The target is a bacterial DUF4286 domain-containing protein.

Target sequence: MNLSPVYYEVNIEVQKDIYEEYMAWLQAHIQKMLAIPGFEKADLSEKNARGKYQLVVLYQLASKDYLDQYFENHAPLMRQEAFTRFGEKVKIERRILEA

Starting binder sequence: SEEEFAEEGFELLLRAFEFGANGLYDAVFSIVKRFYKNGNFDLLRKFFAHFDEDEKREFRLSFRGFLREEGISNYEEVIEKIRELM

All structures and effects on binding described here are computed, not measured.

## Design 1: Phe19Trp and Glu58Arg

In the starting binder, Phe19 in helix 1 rests against target Glu88 and Lys91 and shares a backbone hydrogen bond with target Ile92. Binder Glu58, in helix 4, touches target Phe71 and forms a salt bridge with target Arg79. Together, Phe19Trp and Glu58Arg are predicted to impair binding greatly. No reliable bound structure emerges, but a likely problem is that an attraction to target Arg79 becomes a repulsion. The starting design remains the running best.

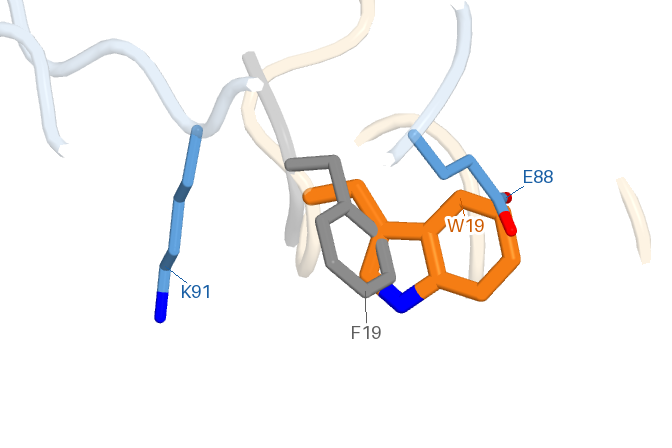
Phe19Trp, overlaid on the earlier pose, with the old side chain gray, the new one orange, and target Glu88 and Lys91 blue. The close-ups each come from a single predicted structure, whose polar contacts are dashed; the text goes by what most predictions agree on, which may be fewer bonds.

## Design 2: Glu58Arg, Ser62Gln and Gly65Ala

All three mutations lie in helix 4, where Ser62 hydrogen-bonds to the backbone of target Phe71 and touches target Pro76, while Gly65 grazes target Glu72. The combination is predicted to be strongly deleterious, and the binder cannot be placed with confidence. Besides the repeated charge reversal, larger side chains may crowd a spot where the helix runs close to the target.

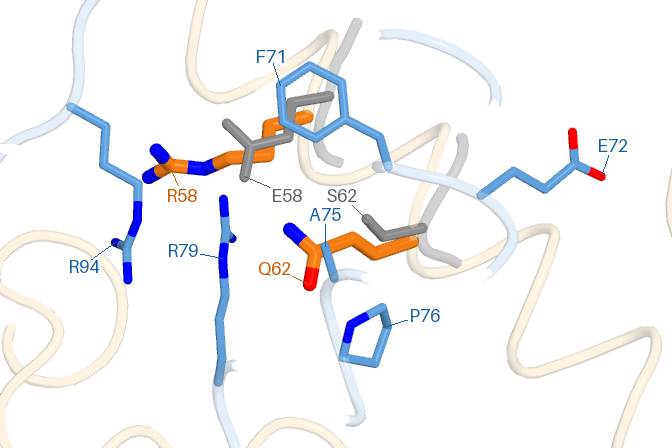
Ser62Gln and Glu58Arg, overlaid on the earlier pose, with target Phe71, Pro76 and Arg79.

## Design 3: Arg15Lys and Glu58Lys

Lysine replaces both binder Glu58 and binder Arg15, a helix 1 residue that pairs with target Glu88. Binding is predicted to be severely impaired, with no dependable pose. Position 15 keeps its charge, so suspicion falls mainly on the positive charge facing target Arg79, although neither mutation is tested alone.

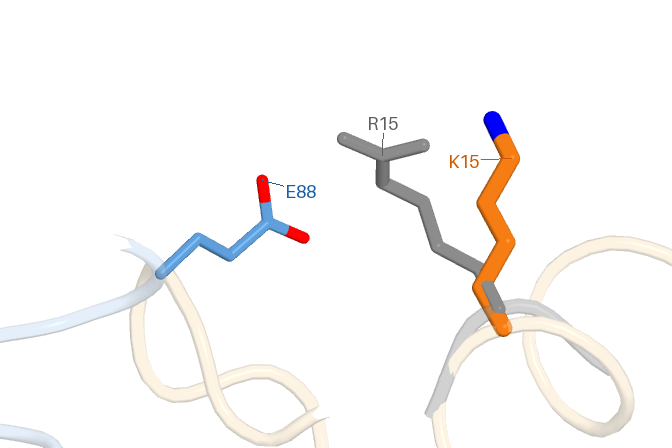
Arg15Lys, overlaid on the earlier pose, with target Glu88.

## Design 4: Leu12Phe and Leu24Gly

Binder Leu12, in helix 1, has no consistent partner on the target, while Leu24, in the following loop, leans on target Phe83. These mutations are predicted to improve binding, and both enter the running best. Neither new residue holds a steady contact, but binder Asp26 gains a backbone hydrogen bond to target Gln80. Glycine permits unusual backbone angles and may let the loop settle differently, though Phe12 could also help through the binder's own packing.

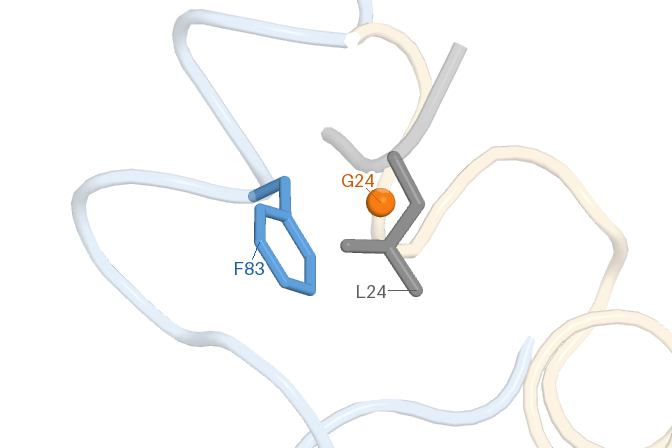
Leu24Gly with target Phe83.

## Design 5: Glu18Arg, Phe19His and Glu58Ser

Binder Glu18 only brushes target Lys91, whereas Phe19 lies against target Glu88 and Lys91, and Glu58 pairs with target Arg79. Replacing all three is predicted to be highly deleterious, leaving the bound arrangement uncertain. Serine is short and uncharged, so losing the salt bridge may be costly even without repulsion. The helix 1 mutations could contribute too.

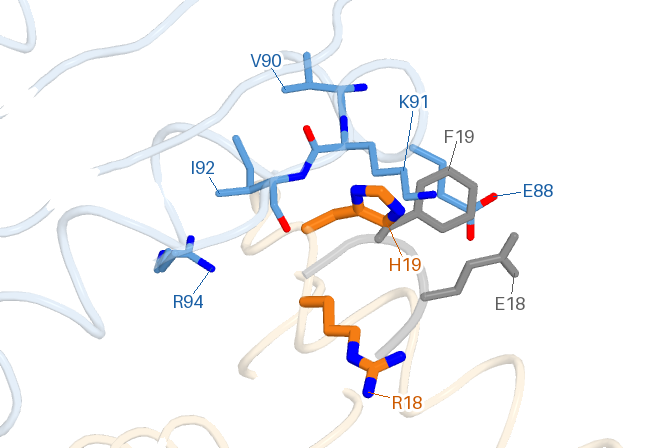
Phe19His and Glu18Arg, overlaid on the earlier pose, with target Glu88, Lys91 and Ile92.

## Design 6: Arg15Gln, Glu18Ile and Glu58Ala

Three charged binder residues become neutral: Arg15 and Glu58, which bridge to target Glu88 and Arg79 respectively, and Glu18, which skims target Lys91. This is predicted to impair binding greatly. The new contacts cannot be read reliably, but neither glutamine nor alanine can form a salt bridge, so charge pairing is presumably lost at both sites.

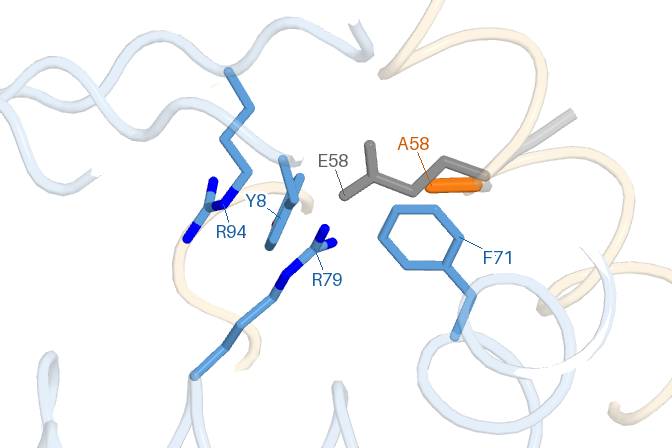
Glu58Ala with target Tyr8, Phe71, Arg79 and Arg94.

## Design 7: Asn22Tyr and Gly23Glu

Asn22 and Gly23 end the binder's first helix, and in the running best neither contacts the target steadily. The pair of mutations is predicted to be deleterious. Tyr22 finds no stable partner, while Glu23 gains packing and a salt bridge with target Arg79. These contacts do not explain the result: an added salt bridge is no guarantee of a better design.

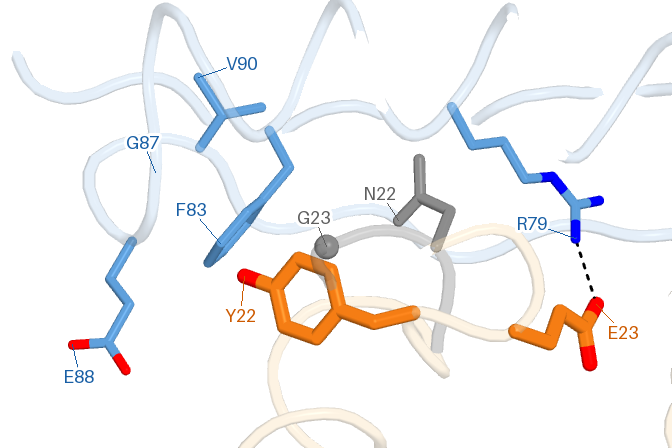
Gly23Glu and Asn22Tyr, with the old binder overlaid on the new pose, beside target Arg79, Phe83 and Glu88.

## Design 8: Phe19Tyr and Ala27Ser

Each mutation adds a hydroxyl group to the binder, one on the ring beside target Glu88 and Lys91, the other at a helix 2 position without regular target contact. The predicted effect is strongly deleterious. Tyr19 keeps none of phenylalanine's steady contacts, including the backbone bond to target Ile92, and binder Arg15 stops packing against target Glu88. The site may have little room for a longer, more polar ring, though an effect of Ser27 on the fold remains possible.

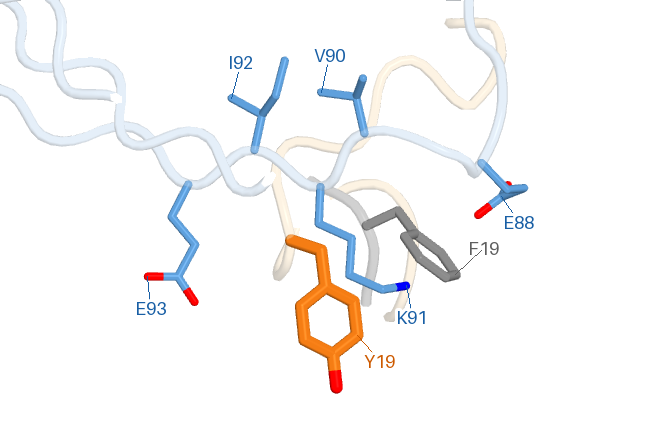
Phe19Tyr with target Glu88, Val90, Lys91 and Ile92.

## Design 9: Gly20Leu, Leu61Trp and Gly65Val

Binder Gly20 makes a backbone hydrogen bond to target Arg94. In helix 4, Leu61 sits among target Asp68, Phe71 and Glu72, with Gly65 just reaching that same glutamate. Enlarging all three is predicted to impair binding severely, and no convincing complex results. Crowding is a plausible cause, but it cannot be assigned to one position.

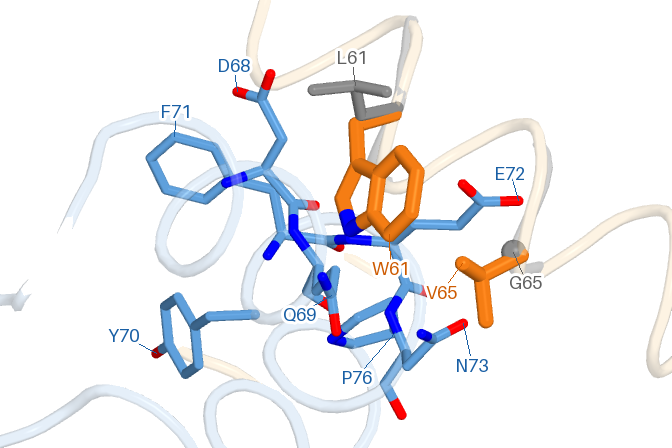
Leu61Trp and Gly65Val, overlaid on the earlier pose, with target Asp68, Phe71 and Glu72.

## Design 10: Phe19Leu, Tyr25His and Ser62Asn

These mutations span the binder: Phe19 beside target Glu88 and Lys91, loop residue Tyr25 against target Gln80, and Ser62 bonded to the backbone of target Phe71. They are predicted to be highly deleterious, with no trustworthy pose. Leucine lacks phenylalanine's flat face, and asparagine may be too long to reproduce serine's hydrogen bond, but their effects cannot be separated from that of His25.

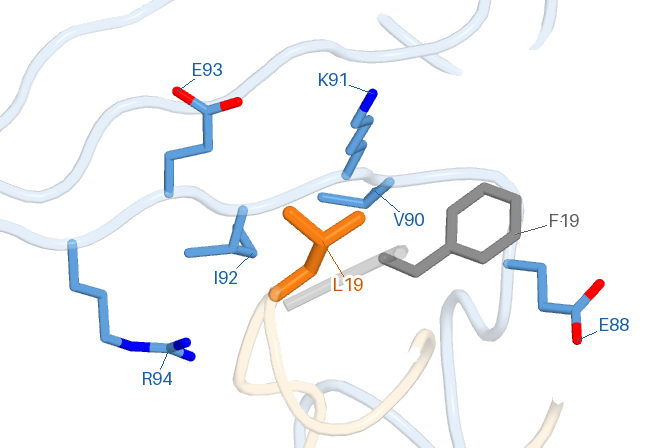
Phe19Leu, overlaid on the earlier pose, with target Glu88, Lys91 and Ile92.

## Design 11: Ala16Ile, Gly23Ser and Arg57Tyr

Binder Ala16 and Gly23 have no lasting target contacts. Arg57, in helix 4, forms a salt bridge with target Asp68 but also sits near the like charge of target Lys64. The three mutations are predicted to be beneficial and join those of design 4 in the running best.

Tyr57 lies against target Lys64, Asp68 and Phe71 and hydrogen-bonds to the aspartate. It probably suits this mixed patch because it removes a repulsion while offering both a ring and a polar tip. Ile16 reaches target Phe83, and Ser23 makes a backbone hydrogen bond to target Arg79, so the credit may be shared. Elsewhere, binder Asp54 gains a hydrogen bond to the backbone of target Ile96, while binder Arg15 and Leu61 lose packing against target Glu88 and Glu72 respectively.

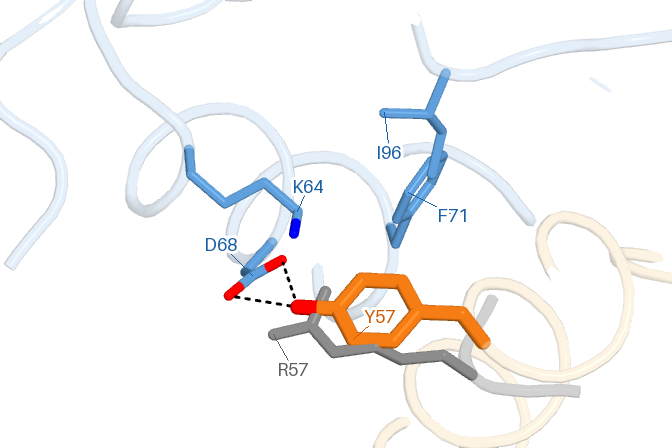
Arg57Tyr with target Lys64, Asp68, Phe71 and Ile96.

## Design 12: Phe19Arg and Glu58Trp

Binder Phe19 still meets target Glu88, Lys91 and Ile92, and Glu58 now hydrogen-bonds to target Tyr8 as well as engaging target Phe71 and Arg79. Mutating both is predicted to impair binding greatly, and the binder's placement becomes uncertain. Tryptophan probably cannot stand in for a carboxylate, and arginine may sit poorly beside target Lys91.

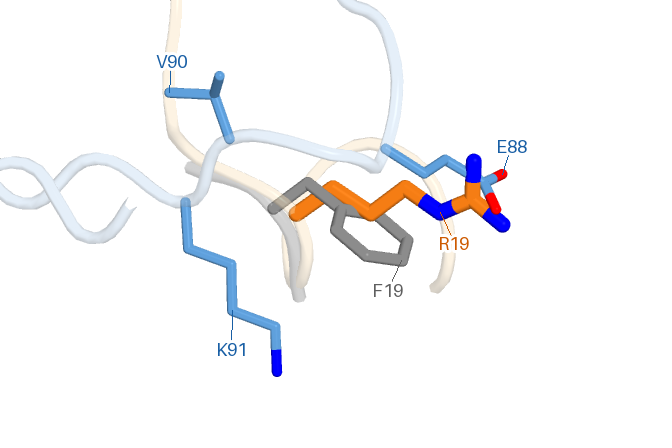
Phe19Arg, overlaid on the earlier pose, with target Glu88, Val90 and Lys91.

## Design 13: Gly24Asp and Arg68Tyr

In the binder's loop, Gly24 lightly touches target Pro76, Arg79 and Gln80, while in helix 4, Arg68 pairs with target Glu72. These mutations are predicted to be strongly deleterious, yielding no well-defined complex. Tyrosine gives up the charge needed for the salt bridge, and aspartate may disturb the shape the loop has adopted with glycine.

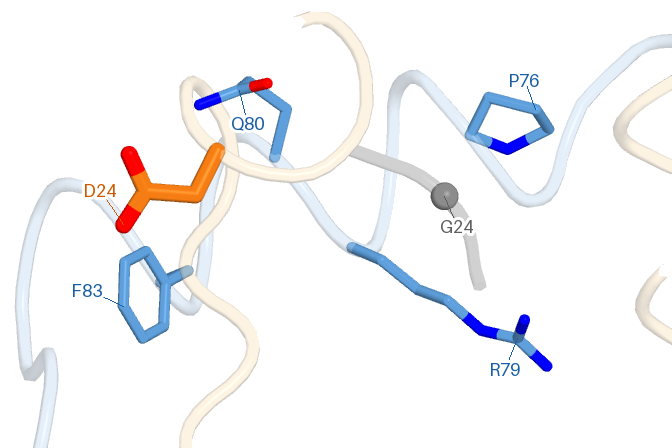
Gly24Asp, overlaid on the earlier pose, with target Pro76, Arg79, Gln80 and Phe83.

## Design 14: Phe19Trp, Ser23Pro and Tyr25His

Phe19Trp returns, this time with binder Glu58 intact. Also mutated are binder Ser23, backbone-bonded to target Arg79, and Tyr25, which covers target Gln80 and Phe83. The set is predicted to impair binding.

Trp19 keeps contact with target Glu88 but loses target Lys91 and Ile92, and binder Arg15 loses its salt bridge. Pro23 merely grazes target Arg79, and His25 retains only target Phe83. The larger ring and proline's constrained backbone may both shift this end of helix 1.

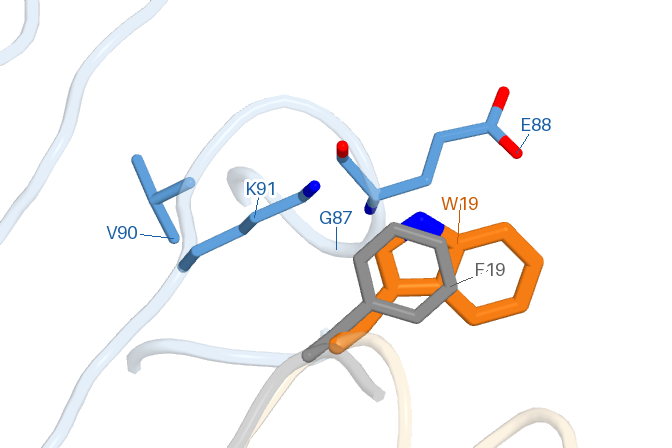
Phe19Trp with target Gly87, Glu88, Val90 and Lys91.

## Design 15: Gly24Phe and Glu58Trp

Aromatic residues replace binder Gly24, in light contact around target Gln80, and binder Glu58, the partner of target Tyr8, Phe71 and Arg79. A large impairment of binding is predicted, without a reliable structure to inspect. Loss of the carboxylate is again a likely cause, and the added ring may also crowd the loop.

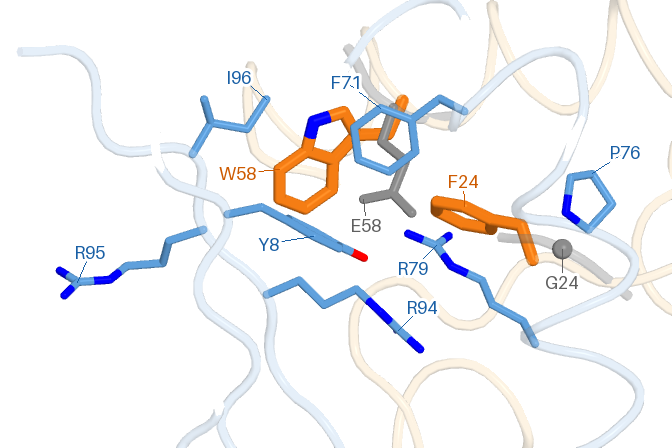
Glu58Trp and Gly24Phe with target Tyr8, Phe71, Pro76 and Arg79.

## Design 16: Glu18Lys, Ala21Phe and Arg68Lys

In binder helix 1, Glu18 brushes target Lys91 and Ala21 rests on target Phe83; in helix 4, Arg68 bridges to target Glu72. The mutations are predicted to improve binding, making this the running best.

Phe21 lies against target Arg79 and makes a backbone hydrogen bond to it, Lys68 preserves the salt bridge, and Lys18 has no steady partner. Binder Asn22 takes over from Gly20 in bonding to target Arg94, binder Ser23 replaces Ile16 against target Phe83, and binder Arg15 loses its salt bridge. These exchanges suggest that helix 1 resettles, perhaps because an aromatic ring packs well along arginine, though no mutation is isolated.

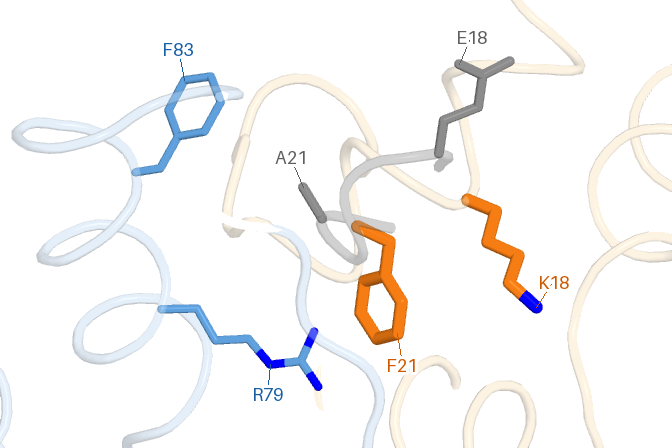
Ala21Phe and Glu18Lys with target Arg79 and Phe83.

## The resulting binder

Design 16 is the overall best and is predicted to bind far better than the start. It carries Leu12Phe, Ala16Ile, Glu18Lys, Ala21Phe, Gly23Ser, Leu24Gly, Arg57Tyr and Arg68Lys.

Final sequence: SEEEFAEEGFEFLLRIFKFGFNSGYDAVFSIVKRFYKNGNFDLLRKFFAHFDEDEKYEFRLSFRGFLKEEGISNYEEVIEKIRELM

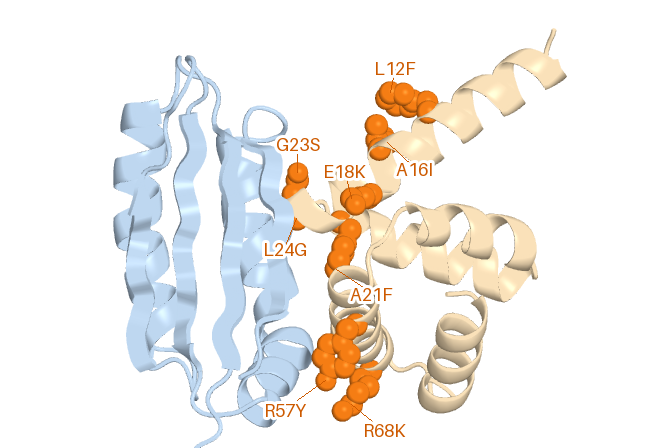
The final complex, with the target pale blue, the binder pale orange, and side chains that differ from the start as orange spheres.

## What this target wants

On binder helix 4, the predictions favor glutamate at 58, facing target Tyr8, Phe71 and Arg79. Around it, they favor tyrosine at 57 and leucine at 61 against target Asp68 and Phe71, small polar Asp54 and Ser62 bonding to the target's backbone, and positive charges at 64 and 68 for target Glu72.

On helix 1 and its loop, they favor phenylalanine at 19 against target Glu88 and at 21 against target Arg79, with flexible glycine at 24. Binder Ser23 and Tyr25 cover target Phe83, while Asp26 and Phe29 in helix 2 meet target Gln80 and Pro76.

The predictions argue most consistently against replacing binder Glu58 or Phe19, since every design that does so fares worse. Added bulk at binder positions 20, 24, 61, 62 and 65, and loss of the positive charge at 68, also look unfavorable. Because the mutations always come in groups, each single-position preference remains an inference.